# A minibinder against the loop, helix and strand of a UspA-like protein

A phenylalanine sat in a loop of the target, a universal stress protein UspA-like protein from Haloferacaceae, offering its ring to the binder. Beside it lay a leucine-bearing helix and a strand available for backbone pairing. The starting 71-residue minibinder met this site with its second helix and third strand. Nothing was measured: all structures and outcomes here came from computational prediction.

Target sequence: MKQALVVVTPGKRGRRLIREAGEYATGTDTELVLLTIIPEDEFEEKRRAVSEIGSSDAIYTLEQAEGTAEREAMEIADDVLSELNVSYRAVSTVGRKADTILDVAETEGVDHVFLGGRRRSPAGKALFGDVAQKVLLTFEGPVTLLMGDDELGDEDADTAE

Starting binder sequence: SSEIREEQLKEFKKTYGFSDELIRQIRELADGWLSDPNASIKVEQISDNTFNFYFLNSKGEVKKSMKLEFD

A model of the two together, with the target as the first chain:
């Protein structure tokens, strides 16, 4: 069985990316690895915020962050892939995006990477950012890159910061 | 970057309306993947907003590929 890596992205574009990977996987006997990358600064800020809640014993652990991310990814995939005959699983880690994508792609032995992009050019054609460029330069298999509008989340305005 | 590859990039800009910034990124990918000055790039337009890119060595072998989709 082959494996494809899908980087979990927020919003409608992220859901579309998972769907496209699922359609690819159905035709190729491929399992999807749904990767959520938790930025280290975001993890540390949440850890600090939880620890500053008064006399609370609340602790925000790496295991909790990863479990939440994996559950959310599986919920999206269950919804988006419900009618497809495709296998998928969620993984997550704290780290820098490009390095993590490349490390997980190697560790899991994937042969296709699906990424979302967040750039818009003046001509309306998307520019892929530094993360995507590093993955494209380094990963030795095909990469599918889905580009979107400048402001992630506006099309999915129900997402809070 | 080869003179042949630069002519290809100019043709892509004219044919597909790619921005100068996108052309620069494609050139950077080709330079990073292909050391052969006779290496070339093939673009296949799938739809109005979807393009397949193939980076070929001088023997015509595909060394890298990507699919670029605009939302």
């Amino acid at each position: 069985m082959k494996q494809a890596l899908v980087v979990v992205t927020p919003g409608k574009r992220g859901r579309r990316l998972i769907r496209e990977a699922g359609e690819y996987a159905t035709g190729t006997d491929t399992e999807l690895v749904l990767l959520t990358i938790i930025p280290e600064d975001e993890f540390e800020e949440k850890r600090r915020a939880v620890s500053e809640i008064g006399s609370s014993d609340a602790i925000y652990t790496l295991e909790q962050a990863e479990g939440t991310a994996e559950r959310e990814a599986m919920e999206i995939a269950d919804d988006v892939l419900s009618e497809l005959n495709v296998s998928y699983r969620a993984v997550s880690t704290v780290g820098r995006k490009a390095d993590t994508i490349l490390d997980v792609a190697e560790t899991e032995g994937v042969d296709h990477v699906f990424l979302g992009g967040r750039r818009r050019s003046p001509a309306g054609k998307a520019l892929f950012g530094d993360v995507a460029q590093k993955v494209l330069l380094t990963f030795e298999g095909p990469v599918t890159l889905l580009m979107g509008d400048d402001e992630l989340g506006d099309e999915d305005a129900d997402t809070a910061e | 970057s080869s003179e042949i590859r630069e002519e290809q990039l100019k043709e892509f800009k004219k044919t597909y309306g790619f921005s100068d910034e996108l052309i620069r990124q494609i050139r950077e990918l080709a330079d990073g993947w292909l050391s052969d000055p006779n290496a070339s790039i093939k673009v296949e337009q799938i739809s109005d907003n979807t393009f397949n890119f193939y980076f070929l060595n001088s023997k015509g072998e595909v060394k890298k590929s990507m699919k670029l989709e605009f939302d």

Each mutant was built on the current lead, the best design up to that point, and compared with it.

## The binder helix and the strand beside it

The first mutation, E21W, replaced a glutamate in the binder helix that rested against target L127, next to the loop phenylalanine, F128. For this mutant, predicted binding deteriorated. It could not be placed reliably on the target, so contacts offered no explanation, and the starting design remained the lead.

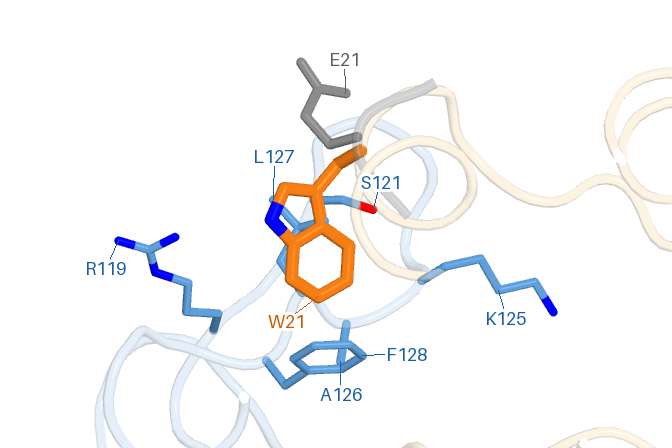
E21W, superimposed on the earlier design's pose near target L127 and F128, with the old side chain gray, the new one orange and target residues blue. Here and below, any dashes link polar atoms that lie close in one sampled model; the text goes by what most predictions agree on, which may be fewer bonds.

G32K and K64Y came together. Binder G32 only grazed target L137, while binder K64 hydrogen-bonded to the backbone of target F139. The mutant's affinity was estimated to be far higher than that of the starting design, and it became the current lead. K32 now lay against target L137, and Y64 touched target L136 and bonded to its backbone. Lysine's long hydrocarbon stem can cover a leucine as glycine cannot, and it also favors a helix, but this pair did not separate the two contributions.

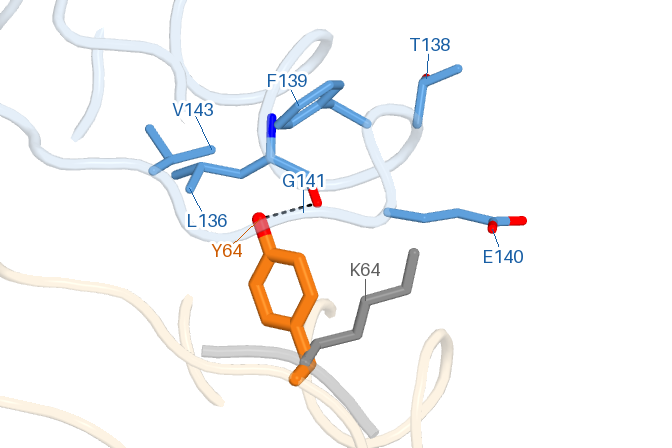
K64Y beside target L136, F139 and G141.

E28L and L68H changed a binder glutamate that bonded to target Q133 and touched L137, and a binder leucine nestled among target F128, L145 and M147. Adding them was expected to make binding far weaker. No dependable pose emerged. Losing a hydrogen bond or putting a polar ring among hydrophobic groups could each have been costly.

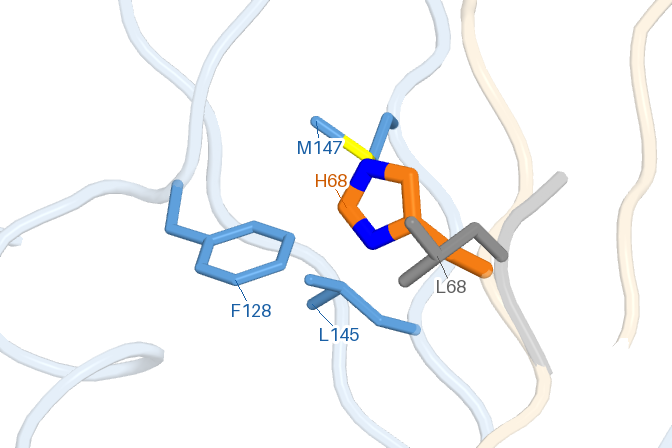
L68H, overlaid on the earlier design's pose, with target F128, L145 and M147.

## The paired strands and the neighboring loop

E69I altered a binder strand residue whose backbone paired with target L145 and M147. Its side chain touched target L146 and formed a salt bridge with target R16, but also sat near the negative charge of target E20. Binding probably improved, according to the prediction, and E69I was carried forward. I69 kept the backbone pairing and lay against target E20, T144 and L146. Relief of charge repulsion, with a branched side chain well suited to strands, plausibly outweighed the loss of the salt bridge and of some contacts elsewhere.

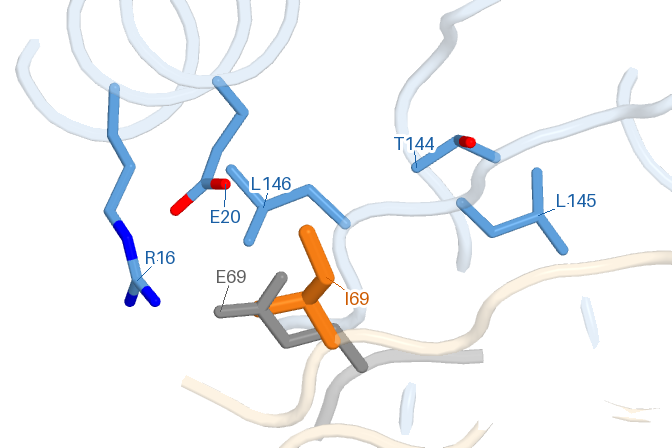
E69I among target R16, E20, T144 and L146.

Q25I and L68Y both involved binder residues touching target F128, with L68 also meeting target L145 and M147. Affinity was estimated to be far lower than that of the current lead. I25 additionally reached target Q133 and L136, and Y68 kept the leucine's partners, but binder E28 lost its bond to target Q133 and binder K32 left target L137. The new side chains may have pushed the helix out of position.

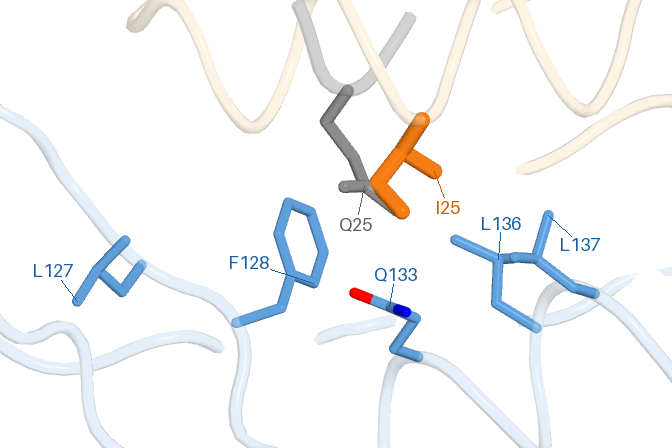
Q25I near target F128, Q133 and L136.

Y64L and K67S shortened two side chains on the binder strand. Y64 had bonded to target L136, while K67 touched target T144 and paired through its backbone with target V143 and L145. These mutations were expected to make binding little different, and the lead was retained. L64 merely brushed target L136 and G141, whereas S67 preserved the lysine's contacts, presumably because backbone pairing needs no long side chain.

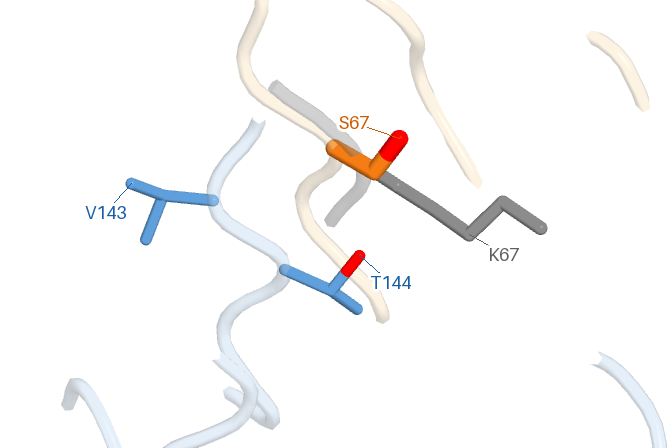
K67S opposite target V143 and T144.

K67M alone exchanged the same lysine, lying over target T144, for an uncharged residue of similar length. Predicted binding persisted essentially unchanged, and the mutation was not kept. Methionine made the same contacts, suggesting that the positive charge contributed little here.

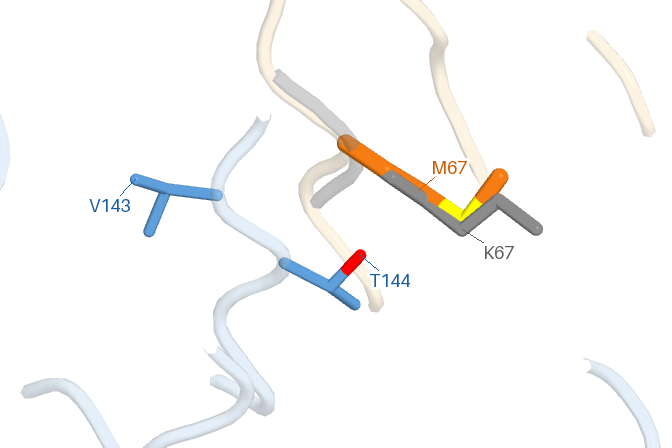
K67M alongside target V143 and T144.

L22M and Q25Y lay in the binder helix, where L22 touched target L127 and F128, and Q25 touched F128. The estimated affinity fell below that of the current lead. M22 kept the leucine's partners, and Y25 spread across target L127, F128 and Q133 while bonding to the backbone of target K125. These broader contacts did not explain the decline: touching more of a target need not mean fitting it better.

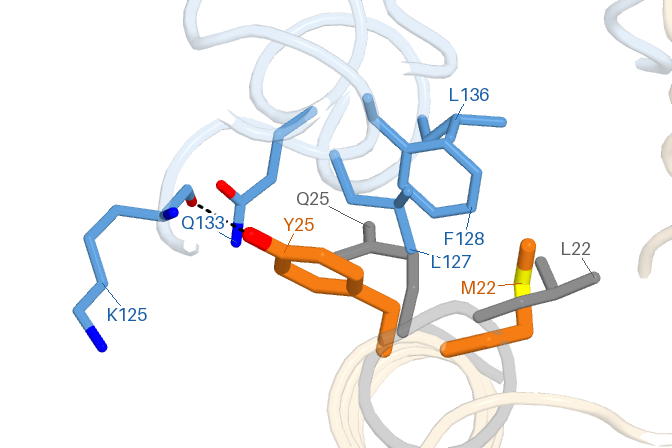
Q25Y and L22M near target K125, L127, F128 and Q133.

L29M and K67R changed the binder residues resting on target L136 and T144, respectively. Together they were expected to weaken binding greatly. R67 behaved like the lysine, but M29 contacted target F128 instead of L136, and binder E28 lost its hold on target Q133 and L137. A disturbed fit between the two helices was a plausible cause.

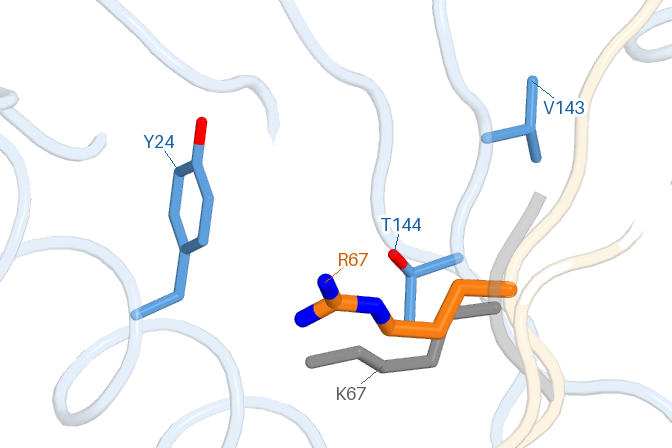
K67R with target Y24, V143 and T144.

K67R was then paired with Y64K, again replacing the lysine over target T144 and now also the tyrosine bonded to target L136. Modelled binding stayed about the same, so the lead stood. K64 bonded to the backbone of target F139, and R67 kept the strand contacts. Arginine's acceptance here pointed toward L29M as the previous mutant's liability, without proving it. Binder E28 lost its contacts here too, so that loss alone was unlikely to explain the earlier drop.

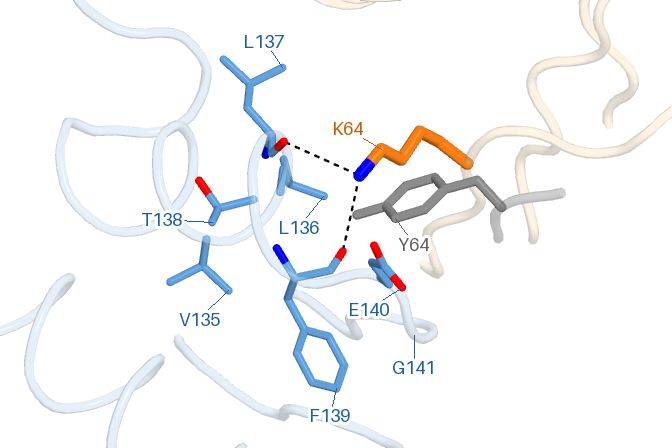
Y64K beside target L136, F139 and G141.

L22M and I69K replaced the binder leucine against target L127 and F128 and the isoleucine against target E20, T144 and L146. Affinity was estimated to be lower than the current lead's. M22 also reached target A126, and K69 formed a salt bridge with target E20 but left T144. An exposed charge pair may have been a poor trade for isoleucine's fit, although L22M could also have been responsible.

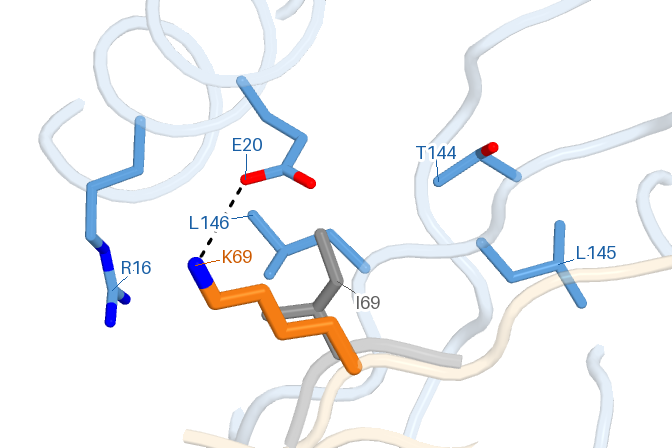
I69K among target R16, E20, T144 and L146.

K67W put a large aromatic group where the binder lysine had touched target T144. Adding it was expected to make binding weaker. W67 kept the backbone pairing and extended to target Y24 and H112, so no lost contact explained the result. Since serine, methionine and arginine had each appeared in a tolerated mutant, the rigid bulk of tryptophan may have been hard to accommodate.

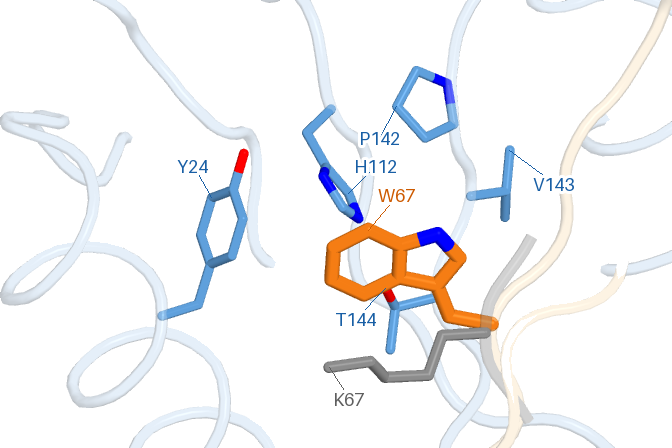
K67W near target Y24, H112 and T144.

## Around the target helix

Q25N shortened the binder glutamine on target F128, and Y64K replaced the tyrosine bonded to target L136. Predicted binding improved, and this mutant became the current lead. N25 still touched target F128, while K64 lay against target L136 and bonded to the backbones of L136, F139 and G141. Binder L29 also regained target L137. Lysine's amino group suits the free carbonyls at a helix end, but Y64K had brought no gain alongside K67R, so the benefit may have come from asparagine or from the combination.

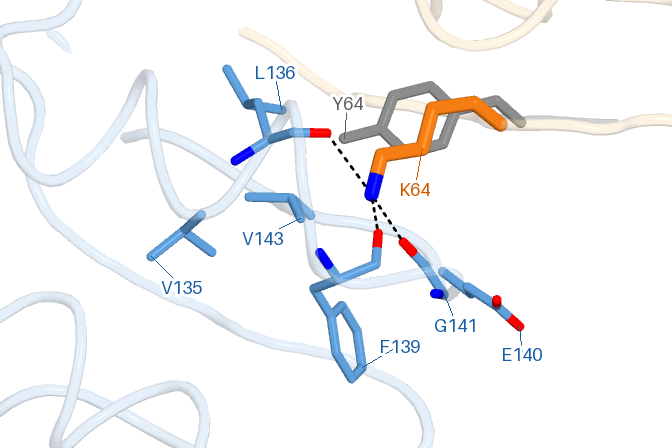
Y64K with target L136, F139, G141 and V143.

W33H and L68W followed. Binder W33 bonded to the backbone of target L136 and covered L137, T138, F139 and E140, while binder L68 touched target F128 and L145. The mutant's estimated affinity was lower than that of the current lead. H33 bonded to the backbones of target L136 and L137 but covered only L137, and W68 contacted target L127, F128 and M147 while leaving L145. Either reduced coverage at position 33 or excess bulk at 68 could have accounted for this.

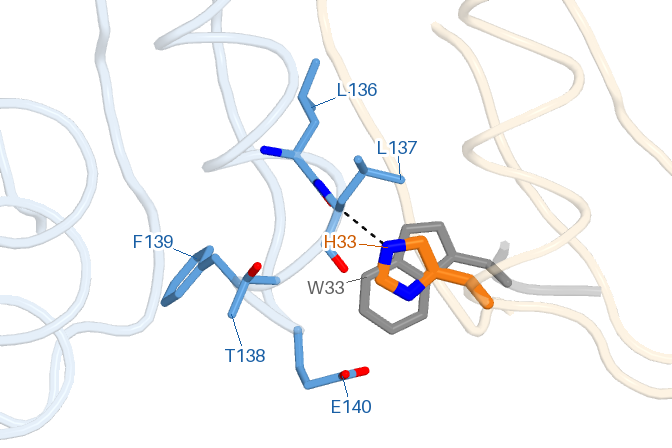
W33H beside target residues L136 through E140.

E28Y and M66K replaced the binder glutamate contacting target Q133 and L137 and the methionine lying against target F128 and L136. These changes were expected to make binding much weaker. The mutant's position on the target was uncertain. Placing a charge between hydrophobic side chains was a likely penalty, though the loss of glutamate's hydrogen bond might also have mattered.

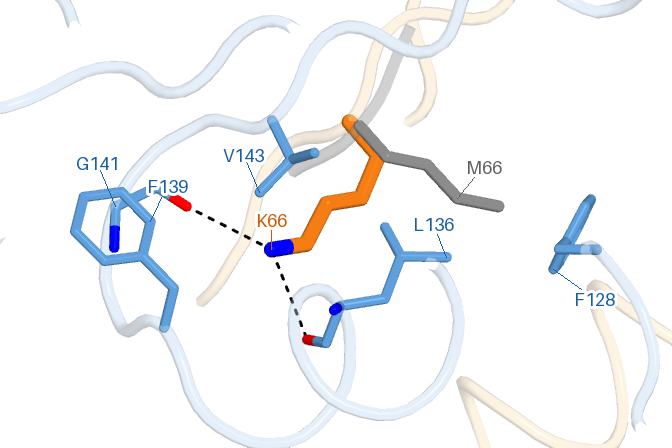
M66K, superimposed on the earlier design's pose, near target F128, L136 and V143.

N25F and S65P changed the binder asparagine on target F128 and a serine whose backbone paired with target V143. Binding probably deteriorated, judging by the prediction. F25 also reached target Q133 and L136, and P65 retained a backbone bond to target V143 while touching P142, but binder M66 lost target F128. The ring might have crowded that region, or proline might have strained the strand.

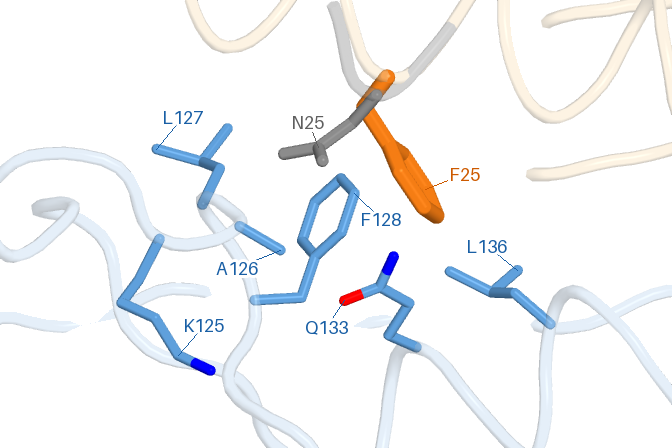
N25F near target F128, Q133 and L136.

## The rim of the interface

E21Q removed the charge from the binder glutamate against target L127. Affinity was estimated to be close to that of the current lead, which was retained. Q21 only skimmed target S121 and L127, while binder N25 picked up contact with L127. The charge at position 21 therefore seemed dispensable.

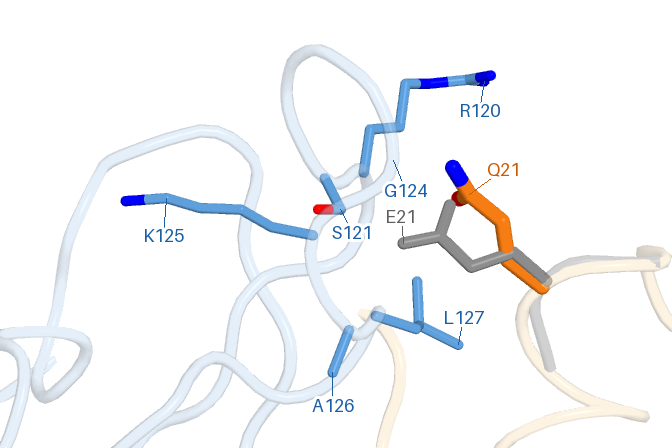
E21Q near target S121 and L127.

R24D reversed the charge of a binder helix residue that had no consistent contact with the target. It was expected to make no real difference to binding and was not carried forward. D24 likewise found no regular partner, which probably explained the tolerance.

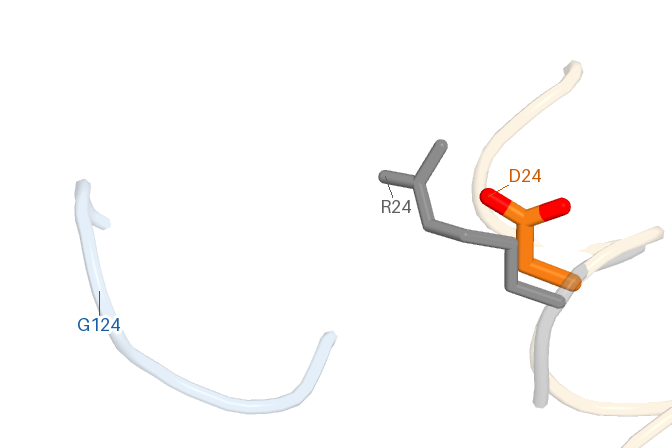
R24D with target G124.

D71Q changed the binder's terminal aspartate, which formed a salt bridge with target R16, paired with the backbone of target M147 and touched G148. Predicted binding remained about the same, and the lead was unchanged. Q71 gave up those interactions and rested against target L146. Contacts at a flexible chain end may have been worth little.

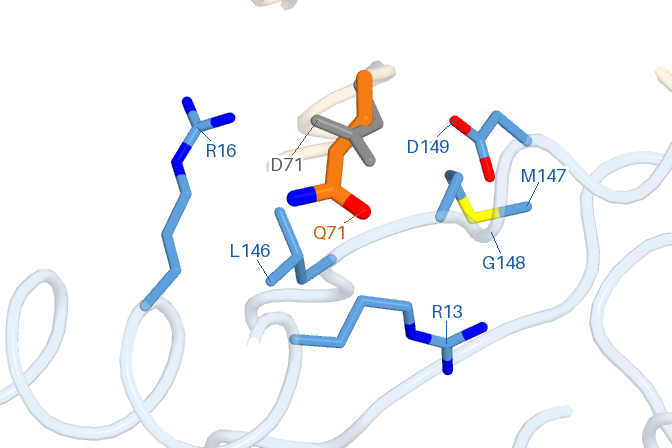
D71Q near target R16, L146, M147 and G148.

## The interface as a whole

The best design carried Q25N, G32K and E69I, with position 64 back at its starting lysine. Its predicted binding was far better than that of the starting design, and its interface was modelled with confidence.

Final binder sequence: SSEIREEQLKEFKKTYGFSDELIRNIRELADKWLSDPNASIKVEQISDNTFNFYFLNSKGEVKKSMKLIFD

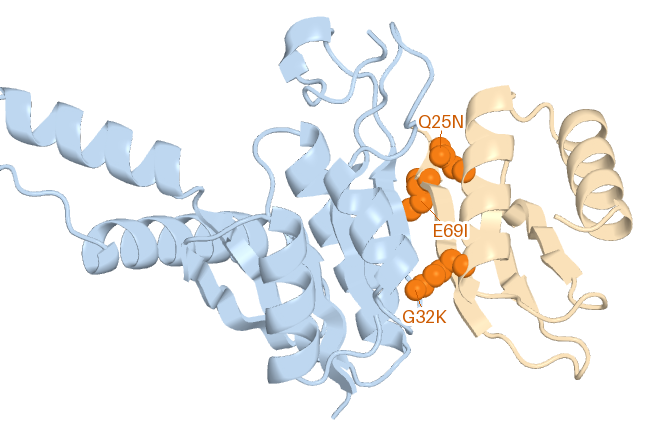
The final complex, with the target pale blue, the binder pale orange and side chains that differ from the start shown as orange spheres.

The predictions favored a binder strand whose backbone paired with target V143, L145 and M147 through positions 65, 67 and 69. Binder M66 and L68 supplied medium-sized hydrophobic side chains around target F128, and K64 offered hydrogen bonds at the end of the target helix. At binder position 69, isoleucine was preferred to glutamate, the only gain traced to a single mutation.

On the binder helix, the favored arrangement placed L22 and a small polar N25 against the target loop, and E28 beside target Q133. Binder L29, K32 and W33 covered the region of target L136 and L137 with hydrocarbon and aromatic surface. Charge appeared to matter little at binder positions 21, 24, 67 and 71.

The predictions argued most directly against tryptophan at binder position 21 or 67. With less certainty, because the mutations came in pairs, they also disfavored hydrophobic or aromatic residues at 25 and 28, rings at 68, lysine at 66 or 69, methionine at 22 or 29, histidine at 33 and proline at 65.